Researcher: How does a binder grip a surface that mixes greasy aromatic rings with acidic groups that are costly to pull out of water? The target is a DUF2958 domain-containing protein: MELMTREMEGKLKSFPFYSQDGKGDDAIVVMKFFNPYGLGTWYVLEAEKQENGDYLFFGYVESPITPEFNEYGYFSLSELENLKIPIKINGITVSYGRIERDLYFERVRIGDIIGN

The starting nanobody is: EVQLLESGGGEVQPGGSLRLSCAASGFDVRRYKMSWYRQAPGKQREWVSTIFPFGRIEYAESVKGRFTISRDNAKNTLYLQMSSLRAEDTAVYYCATRPNPLLLLSPSPTEYWGQGTLVTVKP

Predicted starting complex, target first:
């Protein structure tokens, strides 16, 4: 699937880096990327288009490797597009999954994602 | 390279105030959660307070209403304003952060600690 579209670029224009400083739990999550084959969720709050045409996001990451260490951080559109998720049967990789964008996602307060 | 340097510790009378500083380099203090911890002699290290990106703040119950965490974005510095200090607040205070959330295949994030600053509340 295409992770970035013109519609999504339009939605991100109102949320450059540091534009949500001070909002606390009221900071808005604009987009969600996820691993459809297991753990891994990337919530985007701020974004900037790079000189090479890539996007750099700042967001909240629910890590598939260390789920006890969910944290804020940077990640790029190209990193998500290039990520291959090994799909294994009996310990043998048989195919690779890809990261998807949640097409049904509606913007939400970050406080409603991280809870307490 | 990530570095954290605490300062502002010293001796104070009960009921007094101190402000601790944690000067950070190698990352932006606005982009990662930053925490204060303390360790009294012979005791386990104890969480004190955390400030998150966008401004969410949490405090340990033992310090609520007496301590205020904040940051100065221009100086890239974390603060802990301590007031109504008590003998039980005597400890070495540390700041800590983990500026390393990575994509799916990344290892566990590295946690960074300062060297600490001593706060002594006189009996």
């Amino acid at each position: 699937m295409e992770l970035m579209t013109r519609e999504m670029e339009g939605k991100l224009k109102s949320f450059p880096f540091y534009s949500q400083d001070g909002k606390g739990d009221d900071a808005i999550v604009v987009m969600k990327f996820f691993n459809p084959y297991g753990l891994g969720t990337w919530y985007v709050l701020e974004a900037e288009k790079q000189e090479n045409g890539d996007y750099l996001f700042f967001g909240y990451v629910e890590s598939p490797i260390t789920p006890e260490f969910n944290e804020y951080g940077y990640f790029s559109l190209s990193e998500l597009e290039n990520l291959k998720i090994p799909i294994k049967i009996n310990g043998i990789t048989v195919s690779y999954g890809r990261i998807e964008r949640d097409l049904y996602f509606e913007r939400v307060r970050i406080g409603d994602i991280i809870g307490n | 390279e990530v570095q954290l340097l605490e300062s502002g510790g010293g001796e104070v009378q009960p009921g007094g105030s101190l402000r601790l500083s944690c000067a950070a380099s190698g990352f932006d203090v606005r982009r990662y959660k930053m925490s204060w911890y303390r360790q009294a002699p012979g005791k386990q290290r104890e969480w004190v307070s955390t400030i998150f990106p966008f401004g969410r703040i949490e405090y340990a119950e033992s310090v609520k209403g007496r301590f205020t965490i904040s940051r100065d974005n221009a100086k890239n510095t974390l603060y802990l304003q301590m007031s109504s200090l008590r003998a039980e607040d005597t400890a070495v205070y540390y700041c800590a952060t983990r500026p390393n959330p990575l994509l799916l295949l990344s290892p566990s994030p590295t946690e960074y600690w300062g060297q600490g600053t001593l706060v002594t509340v006189k009996p």

Modeller: All structures and binding changes here are computed, with no confirmation by measurement. Numbering is sequential along each chain, not an antibody scheme.

Researcher: Binder Arg31 lies against target Tyr18, Phe58 and Tyr74 and pairs with Asp21 and Glu46, while binder Leu105 touches target Ile65. Is the R31L, L105W, S106F, S108T mutant stronger or weaker?

Modeller: Much weaker, by prediction, with no reliable placement on the target. Losing the arginine's charge may contribute, but the mutations cannot be separated.

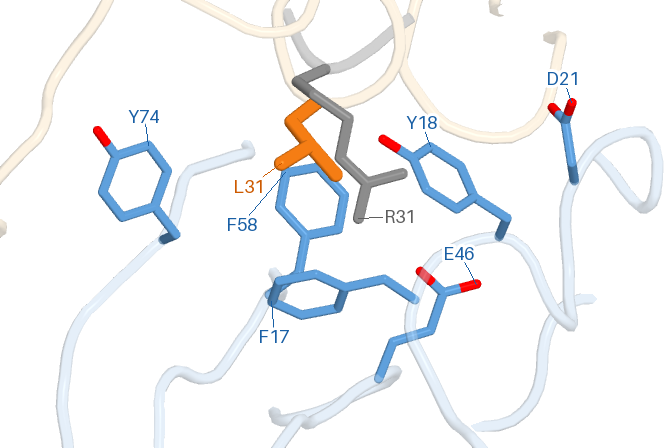
R31L near target Tyr18, Asp21 and Glu46, with the old side chain gray, the new orange and target residues blue. The close-ups each come from a single predicted structure, whose polar contacts are dashed; some don't hold up in repeat predictions, and the text doesn't count them.

Researcher: Suppose we swap in R31K, L104I, L105Q and S106T, where binder Leu104 touches target Trp42 and Leu83. An upgrade?

Modeller: No, a predicted downgrade. Binder Lys31 keeps the aromatic contacts and the salt bridge to target Glu46, but loses Asp21 and a hydrogen bond to Tyr74. Charge alone may not replace arginine's branched hydrogen-bonding tip, though the other mutations could matter.

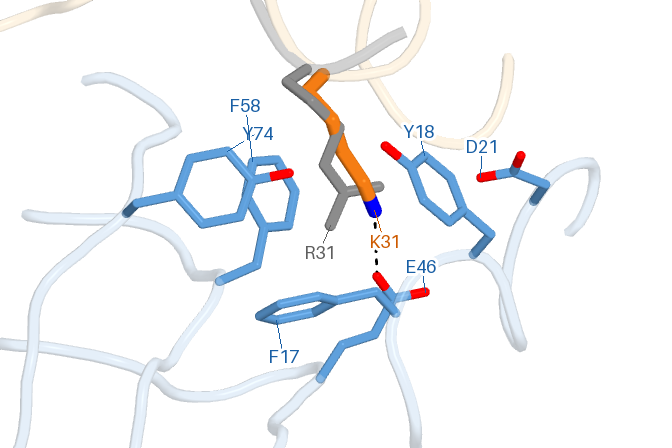
R31K beside target Asp21, Glu46 and Tyr74.

Researcher: Binder Asp28 hydrogen-bonds to target Tyr18, and binder Arg30 pairs with target Asp21. How do D28M, R30Y, R31W and L103M affect affinity?

Modeller: Computed affinity decreases. The new rings reach target Phe58, but both arginines' salt bridges and the Tyr18 hydrogen bond disappear. Aromatic packing seems insufficient compensation.

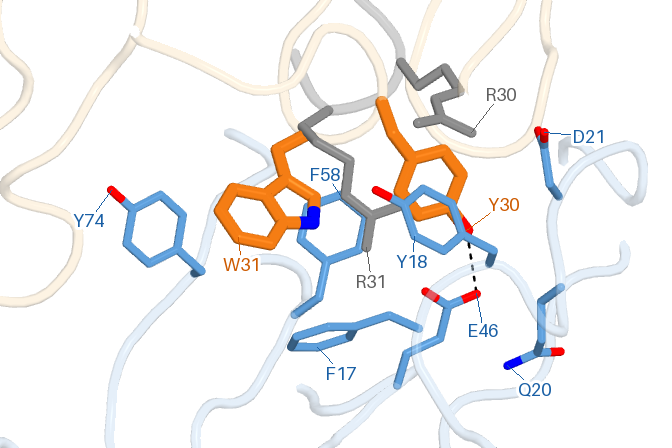
R31W and R30Y among target Asp21, Glu46 and Phe58.

Researcher: Are D28W, R31K, Y32L and L104Y likely to strengthen binding? Binder Tyr32 only grazes target Tyr72 through Tyr74.

Modeller: No, they are predicted to weaken it greatly. Binder Lys31 holds both acids this time, but Trp28 finds no stable partner, and binder Arg98 loses its salt bridge to target Glu71. Those losses may contribute.

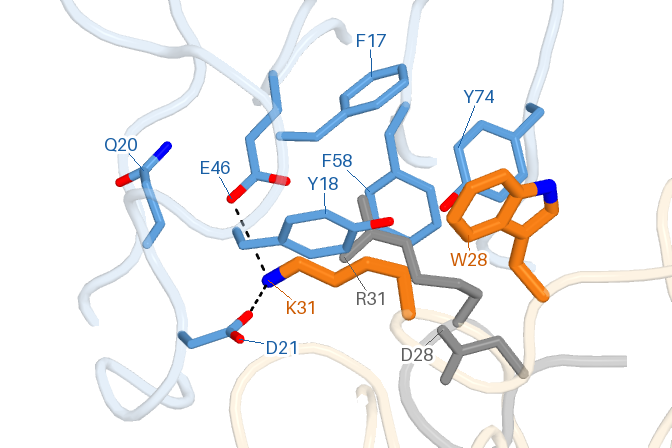
R31K and D28W near target Tyr18, Asp21 and Glu46.

Researcher: Binder Phe54 nestles among target Ala27, Leu45, Phe58 and Tyr72, with backbone hydrogen bonds to Gly22 through Gly24. Is the D28W, F54N, P101R, S106V mutant stronger or weaker?

Modeller: Far weaker in the model, and its position is uncertain. A small, polar asparagine probably fills that hydrophobic pocket poorly.

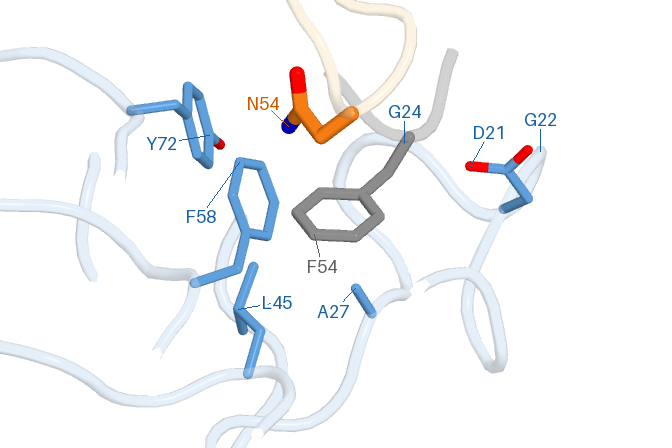
F54N amid target Ala27, Leu45, Phe58 and Tyr72.

Researcher: Would D28E, N100A, P107V and S108P be an upgrade? Of the outgoing residues, only Asp28 has a steady partner, target Tyr18.

Modeller: Yes, a predicted upgrade, and this becomes the parent sequence. The binder's longer Glu28 hydrogen-bonds to both target Tyr18 and Tyr74. Binder Pro108 meets target Phe69, which binder Arg98 leaves. Extra reach or a stiffer CDR3 loop could explain the gain.

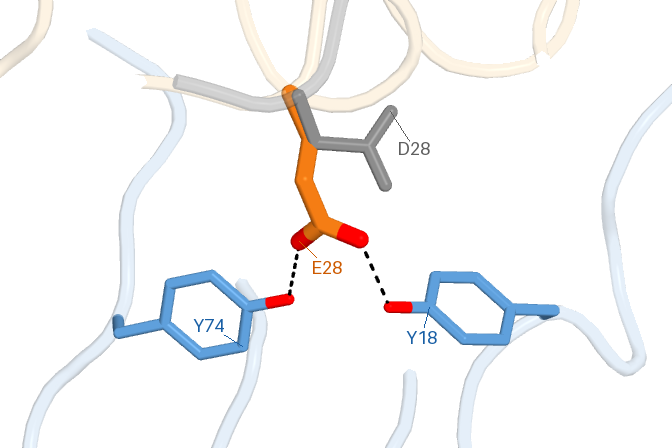
D28E beside target Tyr18 and Tyr74.

Researcher: Binder Pro53 rests against target Phe58 and Tyr72. What does P53M alone do to affinity?

Modeller: Predicted affinity falls sharply. Methionine keeps only target Tyr72. Binder Phe54 also loses target Glu46, and binder Arg98 its salt bridge. Proline's compact, rigid ring probably shapes CDR2 to seat the whole binder.

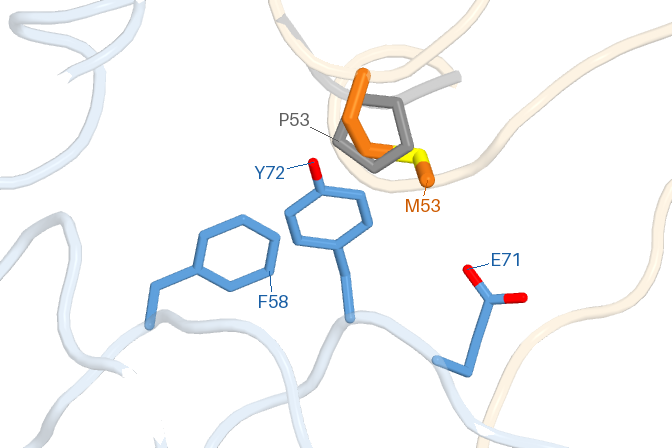
P53M near target Phe58, Glu71 and Tyr72.

Researcher: Binder Lys33 forms a salt bridge with target Glu71. Is K33R likely to strengthen binding?

Modeller: Yes, that is the prediction, and it joins the parent sequence. Arginine keeps the bridge, lies against target Glu71 and hydrogen-bonds to the Asn70 backbone, as binder Arg98 now does. Its broader tip apparently gains more than binder Glu28 loses by releasing target Tyr74.

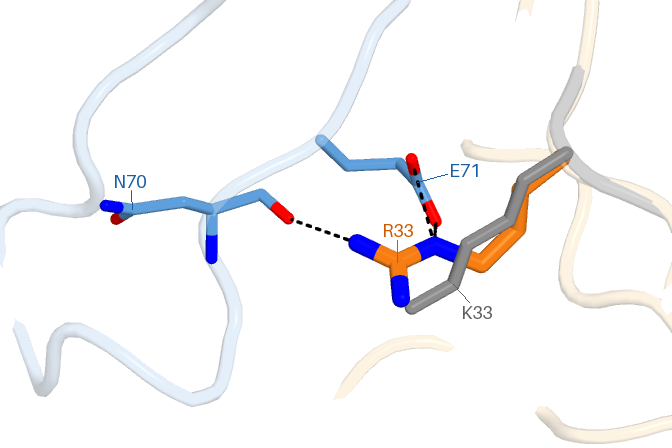
K33R beside target Asn70 and Glu71.

Researcher: Is the R30K, P53L, R98L, L103V mutant stronger or weaker? The old residues' target partners include Asp21, Phe58, Glu71 and Val61, respectively.

Modeller: Much weaker, as computed, with no dependable arrangement. Replacing the proline and removing a charge beside target Glu71 are both plausible causes.

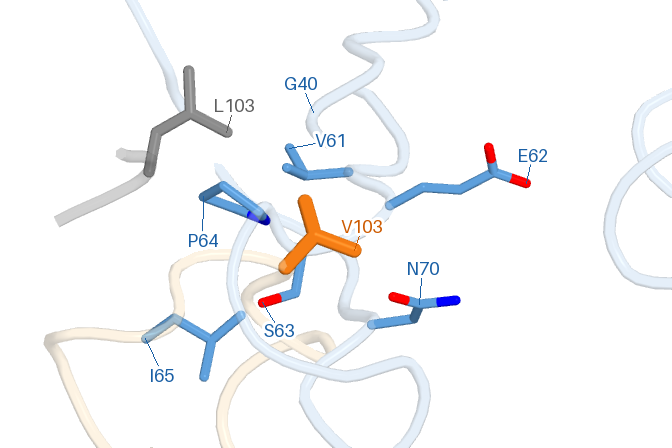
L103V, overlaid on the parent's pose, near target Val61 and Pro64.

Researcher: Binder Pro109 touches target Phe69, and binder Arg33 holds target Asn70 and Glu71. Would R30Y, R33H, P53M and P109I be an upgrade?

Modeller: No, a large predicted downgrade, leaving no trustworthy contacts to read. P53M is unfavorable even alone, and a short, mostly neutral histidine probably serves the acid poorly.

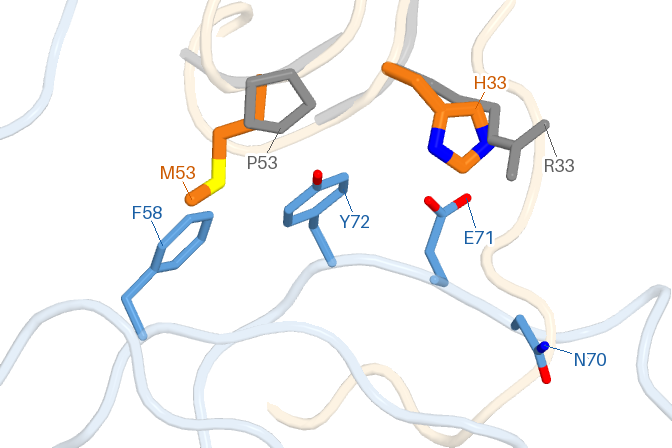
P53M and R33H, overlaid on the parent's pose, near target Phe58 and Glu71.

Researcher: Evaluate E28A, R31Y, F52M and L105A. Binder Glu28 and Arg31 share target Tyr18, binder Phe52 touches target Tyr72, and binder Leu105 skims target Pro64 and Ile65.

Modeller: Modelled affinity drops steeply. Binder Tyr31 fits among the rings and hydrogen-bonds to target Glu46, but carries no charge. Binder Ala28 loses the hydrogen bond to target Tyr18, and binder Arg33 and Arg98 lose bonds to the target backbone. The new contacts apparently cannot compensate.

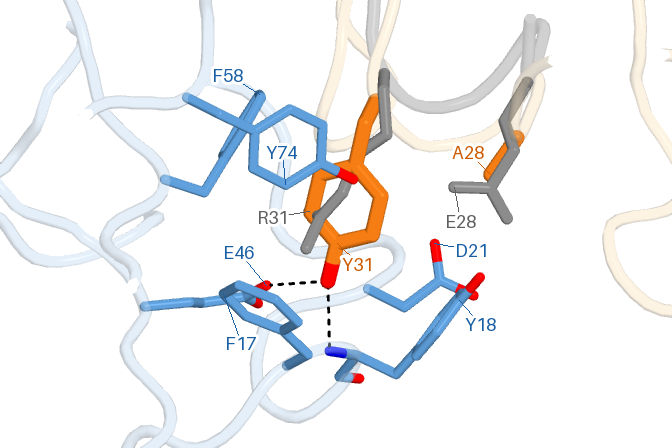
R31Y and E28A near target Tyr18, Glu46 and Tyr74.

Researcher: Are R30K, R31W, F52H and F54L likely to help? The arginines pair with target Asp21 and Glu46, and both phenylalanines touch target Tyr72.

Modeller: No, binding is expected to weaken greatly, and no clear complex emerges. Leucine may underfill the pocket, while tryptophan cannot form a salt bridge.

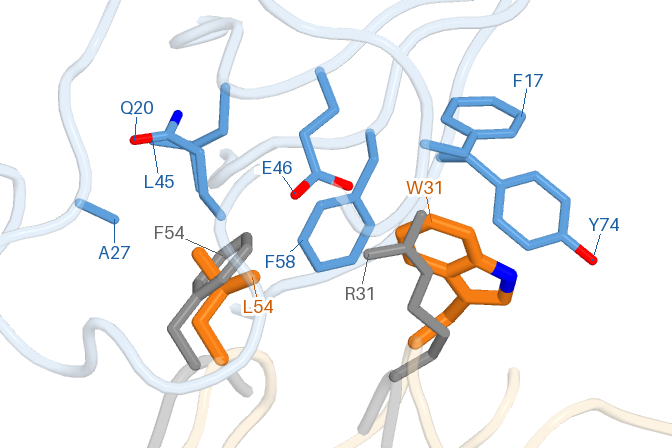
F54L and R31W among target Leu45, Glu46 and Phe58.

Researcher: Is the I57T, P99E, S106D, V107P mutant stronger or weaker? Binder Ile57 and Pro99 lack steady contacts, while Ser106 and Val107 brush target Ile65.

Modeller: Neither, it is predicted about on par, so the parent sequence stays. Binder Ala100 gains target Glu71, and the backbone of binder Leu102 bonds to target Trp42. The mutated residues themselves hardly engage, perhaps explaining the indifference.

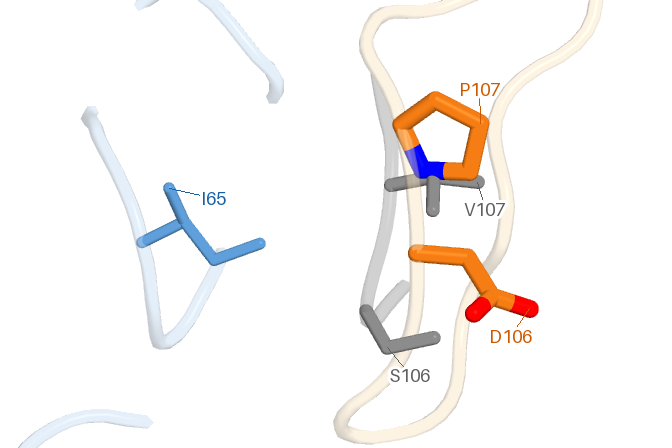
S106D and V107P near target Ile65.

Researcher: Suppose we swap in F52L, P99E, L105P and S106D, with binder Phe52 on target Tyr72 and binder Leu105 only loosely engaged. An upgrade?

Modeller: Yes, a computed upgrade, and all four enter the parent sequence. Binder Leu52 keeps target Tyr72. Binder Pro105 sits against target Trp42 and Pro64, its backbone bonding to Ser63, and binder Asp106 meets target Ile65. The previous mutant shares P99E, S106D and the added Glu71 contact and Trp42 hydrogen bond without benefit. That points toward F52L or L105P, with proline possibly steadying the loop.

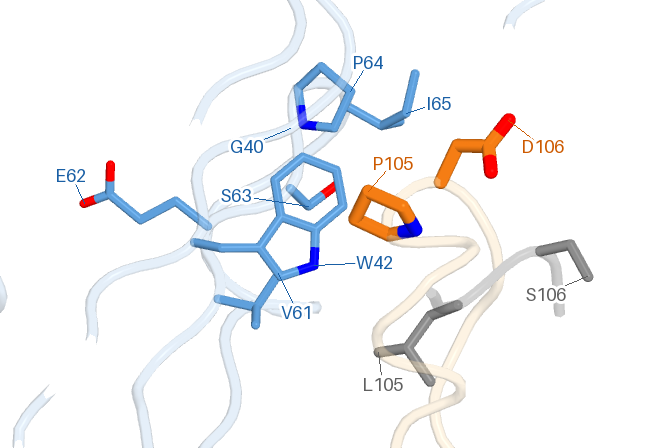
L105P and S106D beside target Trp42, Ser63, Pro64 and Ile65.

Researcher: How do R31L, F54Y, G55K and R98S affect affinity? The arginines pair with target Glu46 and Glu71, binder Phe54 occupies the pocket, and binder Gly55 grazes target Gly24.

Modeller: Predicted affinity decreases greatly, with no settled binding geometry. The acids would lose their partners, and tyrosine's hydroxyl might crowd the pocket.

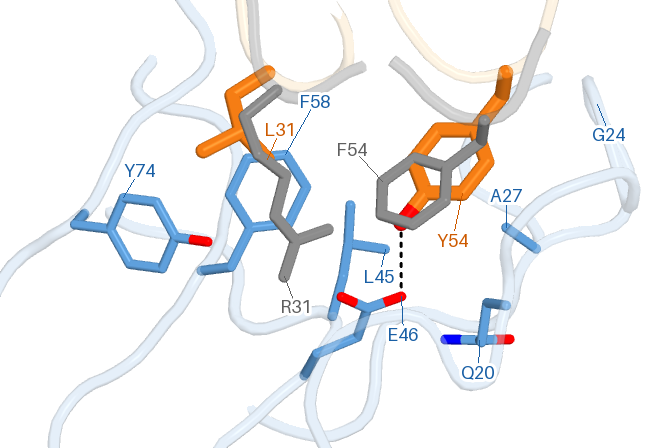
F54Y and R31L near target Leu45, Glu46 and Phe58.

Researcher: Are R31S, R33Y, F54G and G55S likely to strengthen binding? They replace partners of target Glu46, Glu71 and the pocket.

Modeller: No, the model makes it much weaker and cannot place the binder confidently. Glycine would leave the pocket empty, and neither serine nor tyrosine supplies a positive charge.

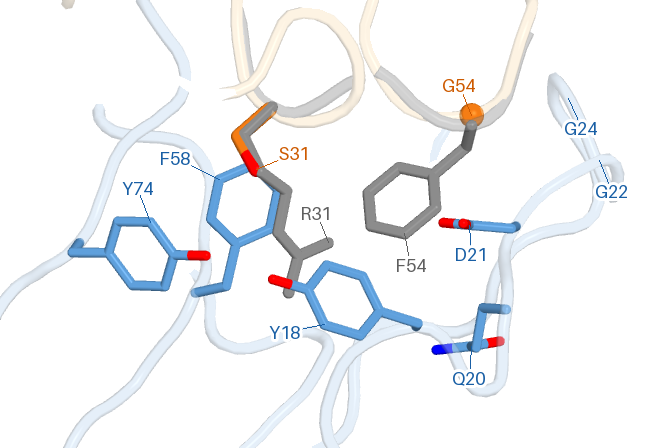
F54G and R31S, overlaid on the parent's pose, near target Tyr18 and Phe58.

Researcher: Is the R31K, F54S, D106I, V107L mutant stronger or weaker? Besides the acid pairing and pocket, it affects contacts with target Ile65 and, faintly, Phe69.

Modeller: Far weaker, by prediction, with no credible placement to explain why. Putting a small, polar serine in the pocket is one plausible cause.

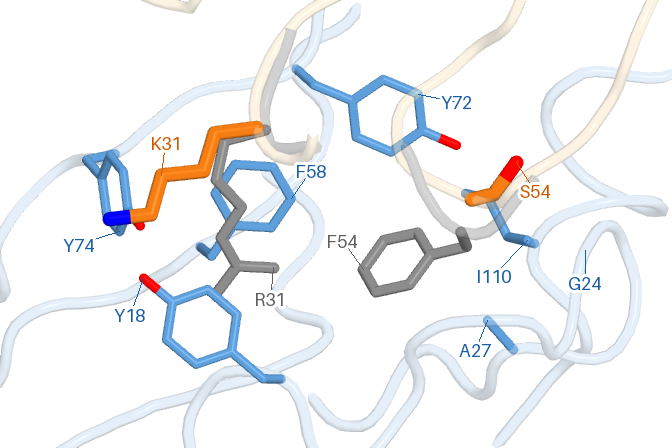
F54S and R31K, overlaid on the parent's pose, near target Phe58, Tyr72 and Tyr74.

Researcher: Which design is best overall?

Modeller: The one carrying D28E, K33R, F52L, P99E, N100A, L105P, S106D, P107V and S108P. It is predicted to bind far better than the start, with a confidently modelled interface: EVQLLESGGGEVQPGGSLRLSCAASGFEVRRYRMSWYRQAPGKQREWVSTILPFGRIEYAESVKGRFTISRDNAKNTLYLQMSSLRAEDTAVYYCATREAPLLLPDVPPTEYWGQGTLVTVKP

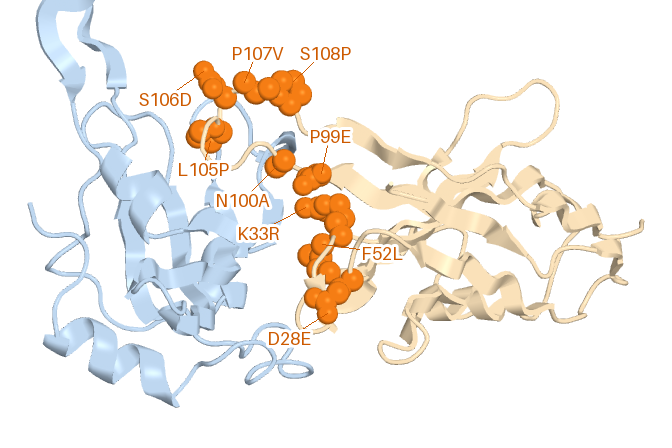
The final complex, target pale blue and binder pale orange, with side chains changed from the start as orange spheres.

Researcher: What does this target want from a binder?

Modeller: The predictions favor arginines facing its acids: binder positions 30, 31, 33, 56 and 98, against target Asp21, Glu46, Glu71 and Asp25. On the binder they also favor a carboxylate at 28 for target Tyr18, proline at 53, phenylalanine at 54 for the pocket, and a CDR3 that lays leucines and prolines on hydrophobic patches. Only Arg33 and Pro53 are supported by single mutations; the rest is inferred from contacts and grouped changes. The predictions argue against replacing Pro53, trading salt bridges for bulk, or disturbing Arg31 and Phe54, since every mutant altering either fares worse.